# Designing a minibinder against bacterial phosphoheptose isomerase

Target, bacterial phosphoheptose isomerase: MTLPYFRRVADVLPNIPAGPVQDIIQVMQDARAHGRRIFMFGNGGSAANASHIVNDLVKSIVHPDRPRFKVFCLADNTALLTAYANDVSYDEVFAAPLAALAEPGDIAFALSGSGNSPNVLRGMETARDLGLTRIGLTGRDGGRLAALCDIAVIVPTDSMQIIEDAHLVILHAMFLALLEE

Starting binder, 69 residues: DLPRARFRLRYYQRFLAVIQDIVRGYREGKAAGLGSPAADRELERQLGFVETDKPKLRAAYRAFVRAAQ

Computed backbone of the complex, before any changes:
């Protein structure tokens, strides 16, 4: 006996393209090997997913003969988030810390179910201008975010809950591949 | 699979260019009297990345040419 939601998720997962996910894994491997920083960001459930995967990449991947991942979630410092939102604009809460912290060759990794959240779009436009490699996990039709990314993975459904669950599945598949490297 | 091959080619082109800019910066600093043993070790590490990444760039170029045919 299976809950209807479980079947809905199961129907979506096979439609996620493996090729772009494999390209993401390669970009992450290169970033680790060369000491590049990875800046993750998103809103709401996407912020939670970004924050969660930092734990998996930074804490759980340890090999004595290999470099560590340098991964950060830009939604994690609430003082910084609220200061930029209050003093500048909520549209700039990801772009502003990227401009302050990132260097050419670093990675911007955004999660947005709609692909149209203004603060995510501003962040990715800033990442482009800074010379970052740009990765996006989206949903629906990919939104404006997909066109701003070097690699976009589009979960092809309108359900925000399924999109957020699928994003975490993708992130865990990525984590497991990187763990075995 | 031309779009993915184009991405990998441009990705490794940018990636190598950044490393070469870093190498140039260390060499300029050393010539200006700003060197240190730590800076020398980092320069050697970055030069190692150039050697590792050149074959990846060559492979990406070949894959792009094949995909474009």

The site on the target centers on a helix bearing G19, D23, V27, D30 and H34. Beside it lie the strand residues T133 and I151 and the loop residues R36, P104 and D150. The binder meets this surface with its first helix and part of its second. All structures and binding effects here are computational predictions, and none has been checked by experiment.

Each design makes one substitution in the current lead, which is initially the starting binder, and is compared with that lead.

## The H34 end of the site and the tyrosines at D30

The first design, R45F, changes an arginine in binder helix 2 that has no stable contact with the target. It ranks lower. The model gives no reliable placement for the variant, and contacts do not explain the loss. Exchanging a charged side chain for a hydrophobic ring may disturb the binder itself.

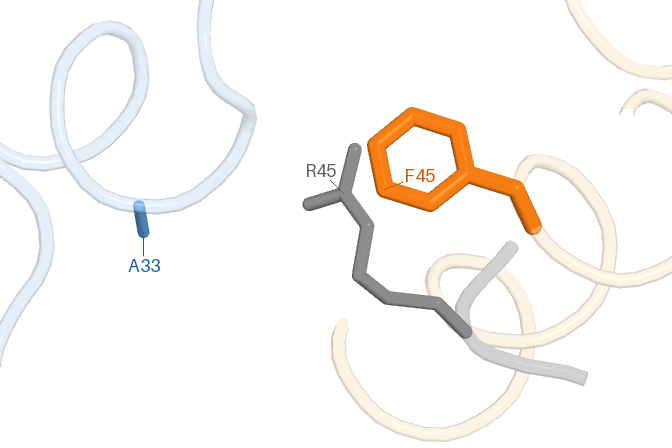
R45F near target A33, with the old side chain in gray, the new one in orange and target residues in blue. These views use one predicted model apiece and draw its polar contacts as dashes; some don't hold up in repeat predictions, and the text doesn't count them.

I19Y replaces a helix 1 isoleucine that rests against target H34. The substitution is predicted to be deleterious. The binding mode becomes uncertain, perhaps because the longer tyrosine does not fit a space that suits a compact aliphatic group.

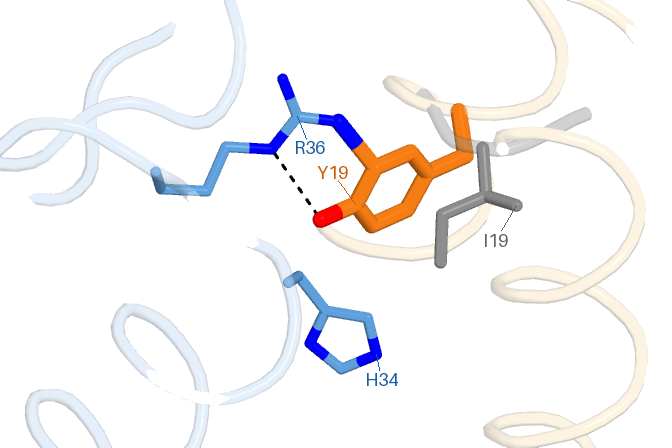
I19Y with target H34 and R36.

In helix 1, Y11 lies against target V27, D30 and T133 and hydrogen bonds to D30. The Y11L design is inferior by the score and has no dependable docked position. Leucine offers neither the broad ring nor the hydroxyl, and either loss could matter.

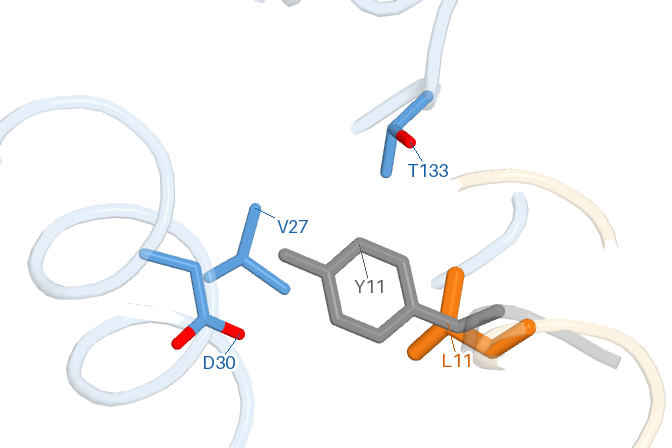
Y11L overlaid on the earlier design's pose, with target V27, D30 and T133.

Its neighbor Y12 also packs and hydrogen bonds with target D30. Y12K is predicted to be damaging, and the model cannot place the variant with confidence. Lysine could in principle pair with the aspartate, but a flexible charged chain seems a poor stand-in for a rigid ring that presents a hydroxyl.

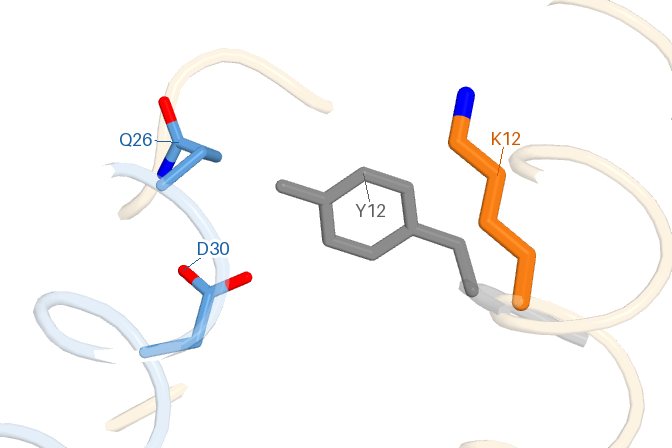
Y12K overlaid on the earlier design's pose, with target Q26 and D30.

Y11F keeps the ring that covers target V27, D30 and T133 and removes only the hydroxyl that bonds to D30. This design ranks lower, with an uncertain pose. The hydrogen bond therefore appears to matter in its own right, as aromatic bulk alone does not replace tyrosine.

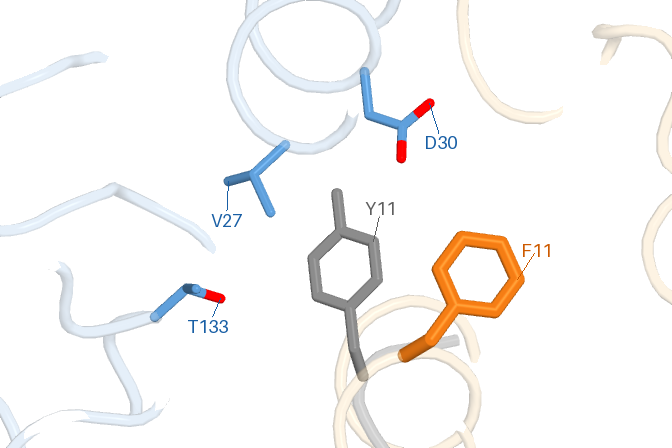
Y11F overlaid on the earlier design's pose, with target V27, D30 and T133.

## Helix 2 at H34 and the edges of the interface

F49T substitutes threonine for a helix 2 phenylalanine that packs against target H34. The result is inferior by the score. No convincing arrangement of the complex emerges, and the small, branched threonine probably cannot cover the histidine as the ring does.

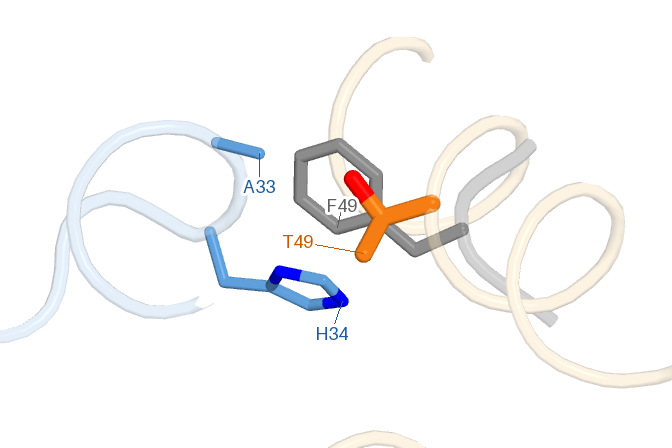
F49T with target A33 and H34.

G29A adds a methyl group at a helix 1 glycine that makes no lasting contact with the target. It is predicted to be beneficial and becomes the current lead. A29 makes no such contact either, so the gain is likely indirect: alanine favors a helix more than glycine does and may steady the binder's fold.

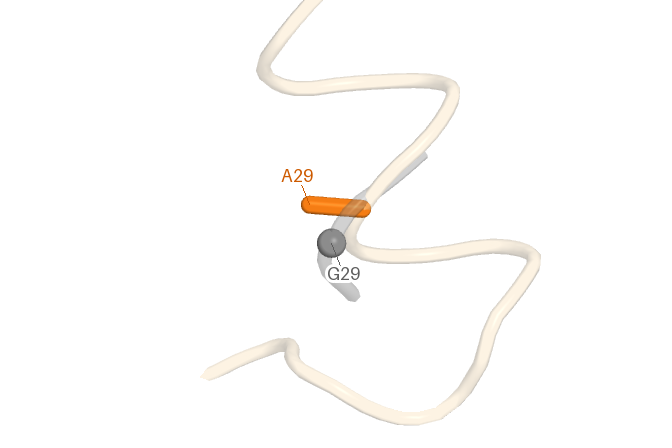
G29A, with no target residue close enough to be drawn.

On this background, F49L exchanges the ring that leans on target H34 for an aliphatic side chain. The design ranks lower, and its docking is unresolved. Leucine is still hydrophobic, which suggests that the size or flat shape of phenylalanine also counts.

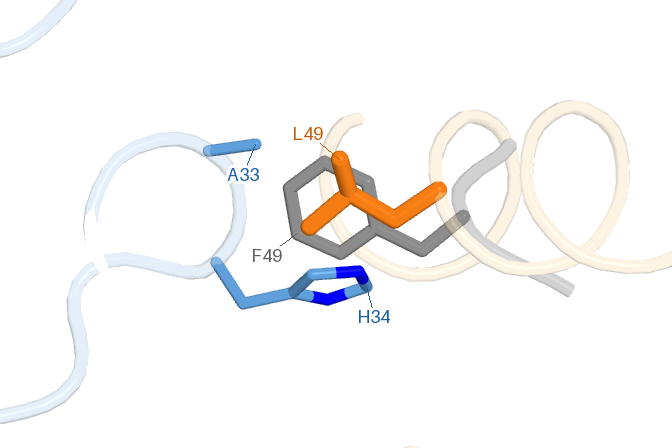
F49L with target A33 and H34.

V18I enlarges a helix 1 valine that only grazes target R36, P104 and G105 in the current lead. The substitution is predicted to be neutral and is not carried forward. I18 does pack against P104, but the firmer contact with this loop apparently adds little.

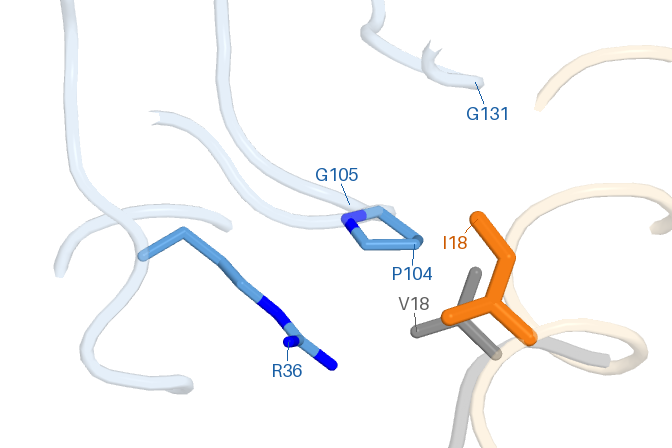
V18I with target R36, P104, G105 and G131.

F49N puts a polar amide in place of the phenyl ring against target H34. It is predicted to be deleterious. N49 both packs against H34 and hydrogen bonds to it, so a new hydrogen bond does not guarantee a better design. The amide probably fails to make up for the broad nonpolar face that is lost.

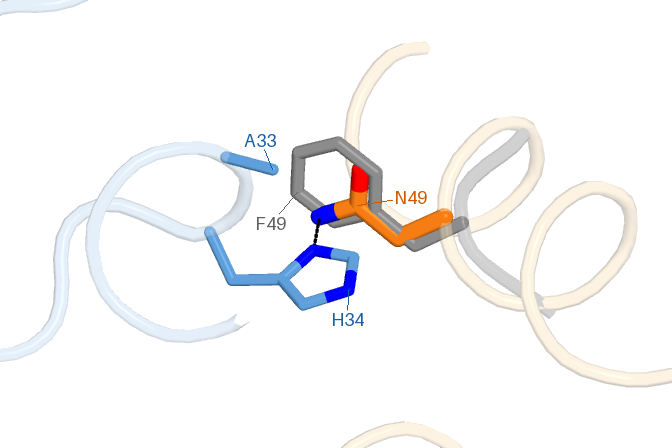
F49N with target A33 and H34.

F49K replaces the same H34 contact with a long, positively charged side chain. This design ranks far lower and has no trustworthy pose. Like the other substitutions at position 49, it removes the aromatic ring, and a charge in the vicinity of target R36 may add a further penalty.

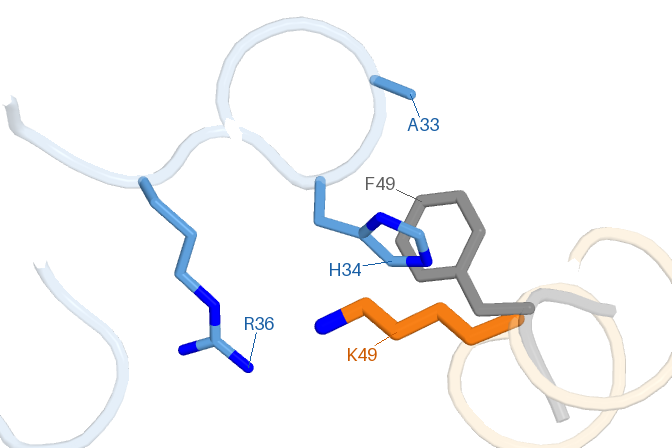
F49K with target A33, H34 and R36.

## Around D150 and D30

F7Y adds a hydroxyl to a helix 1 ring that sits against target D150 and I151. The change is predicted to be severely damaging. The model no longer settles on a binding mode, possibly because the hydroxyl is crowded or buried without a partner. Position 11 appears to need the very group that position 7 disfavors.

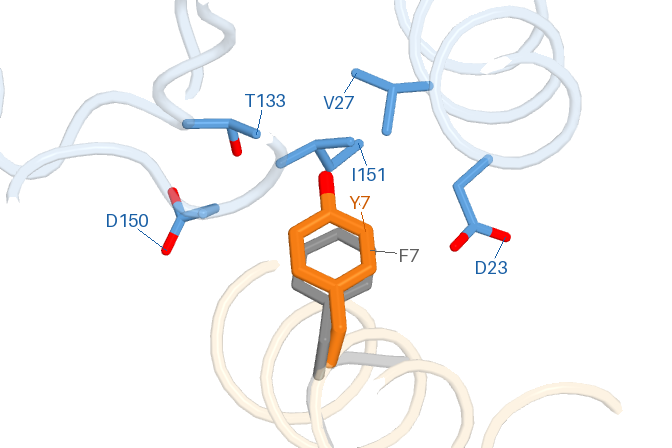
F7Y overlaid on the earlier design's pose, with target D23, V27, T133, D150 and I151.

R14D reverses the charge of a helix 1 residue that forms a salt bridge with target D150. By the score it is greatly inferior, and its placement is unreliable. The likely cause is that an attractive pair gives way to two carboxylates that repel each other.

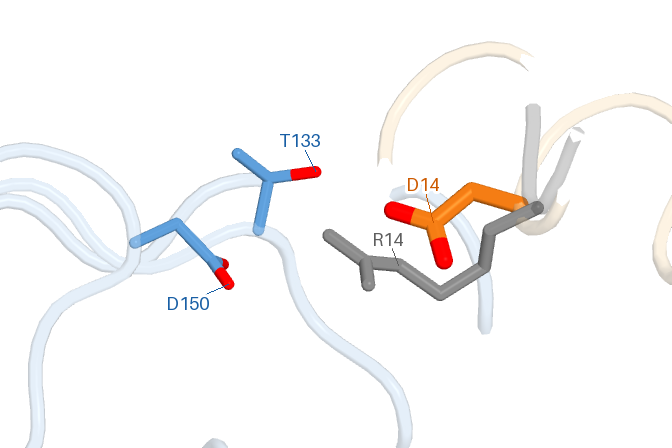
R14D overlaid on the earlier design's pose, with target T133 and D150.

From helix 2, K56 reaches across to form a salt bridge with target D30. K56N ranks much lower, leaving the bound arrangement in doubt. Asparagine is shorter and uncharged, so it presumably cannot preserve this link between helix 2 and the target.

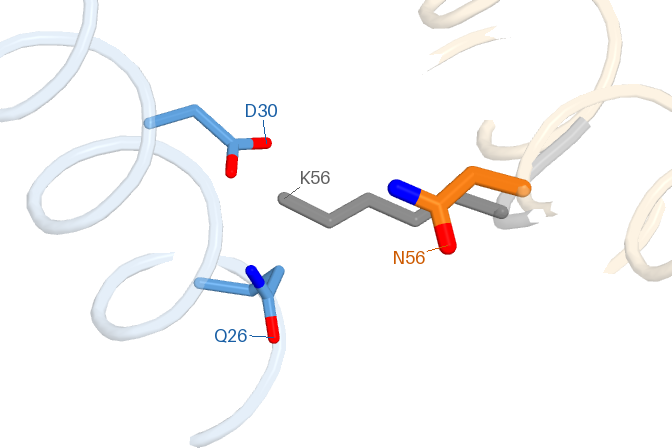
K56N with target Q26 and D30.

## The body of helix 2 and the middle of helix 1

L47E introduces an acid at a helix 2 leucine with no persistent target contact. The design is superior by the score and takes over as the current lead, retaining G29A. E47 also stays clear of the target, so interface contacts do not account for the gain. Glutamate may suit a solvent-exposed position or help offset the binder's many positive charges.

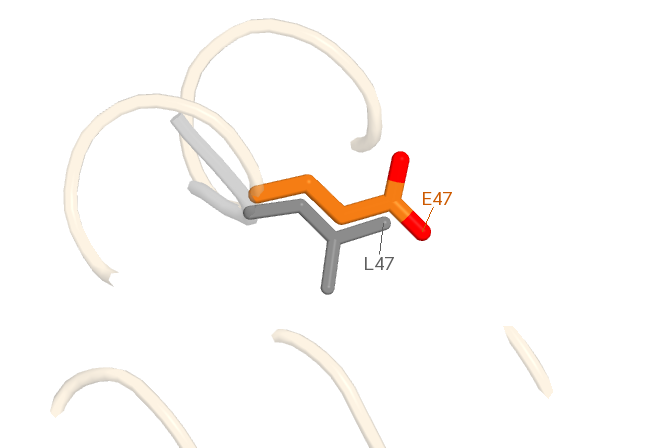
L47E, with no target residue near enough to be shown.

F15V shrinks a helix 1 side chain that packs against target D30 and H34. It is predicted to be strongly advantageous and joins G29A and L47E in the current lead. V15 only brushes H34. Elsewhere, binder V18 gains packing against target G105, while binder Y12 loses its packing on D30 but keeps the hydrogen bond. One reading is that the ring crowds the interface and its removal lets the helix seat more comfortably.

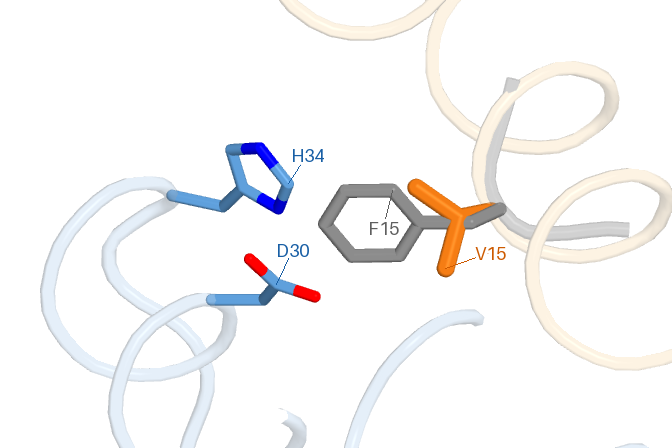
F15V with target D30 and H34.

Y11V applies a similar reduction to the tyrosine that spans target V27, D30 and T133 and hydrogen bonds to D30. This design ranks far lower, and no well-supported pose is found. As with leucine and phenylalanine here, the hydroxyl is missing, and valine probably gives up much of the packing too.

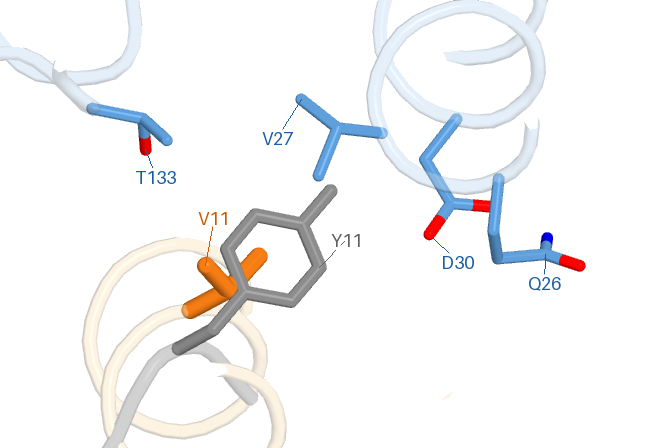
Y11V with target Q26, V27, D30 and T133.

## The complex and the target's preferences

The best design overall carries F15V, G29A and L47E. It ranks far above the starting binder, and its interface is modeled with confidence.

Final binder: DLPRARFRLRYYQRVLAVIQDIVRGYREAKAAGLGSPAADRELERQEGFVETDKPKLRAAYRAFVRAAQ

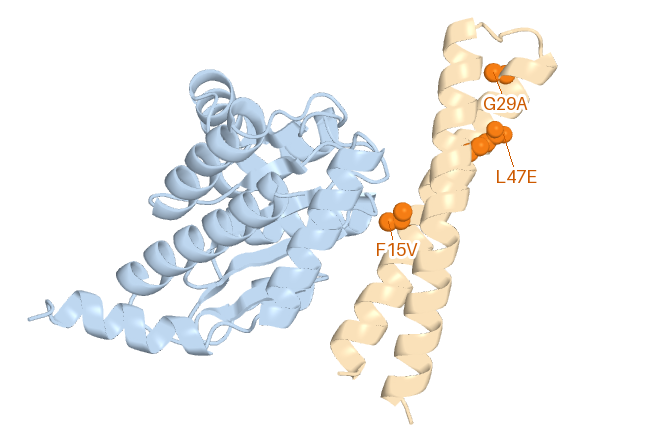
The whole final complex, with the target in pale blue, the binder in pale orange and side chains that differ from the start as orange spheres.

The predictions favor a binder that surrounds target D30 with complementary groups: hydrogen bonds from tyrosines at positions 11 and 12, and a salt bridge from lysine at 56. Near target D150, they favor phenylalanine at 7, which also packs on D23 and I151, and arginine at 14. That arginine pairs with D150 and hydrogen bonds to T133, although it lies close to the like charge of target R134.

At target H34, the preferred partners are isoleucine at 19 and phenylalanine at 49, the latter also resting on A33. Binder D53 hydrogen bonds to H34, and binder R4 and R8 form salt bridges with target D23, but no design tests these positions. Valine and isoleucine do about equally well at 18, beside target P104.

The predictions also favor a small side chain, valine, over phenylalanine at 15, along with alanine at 29 and glutamate at 47 away from the interface. They weigh against removing the hydroxyl at 11, adding one at 7, replacing the rings at 12 or 49, placing tyrosine at 19 or phenylalanine at 45, and giving up the positive charge at 14 or 56.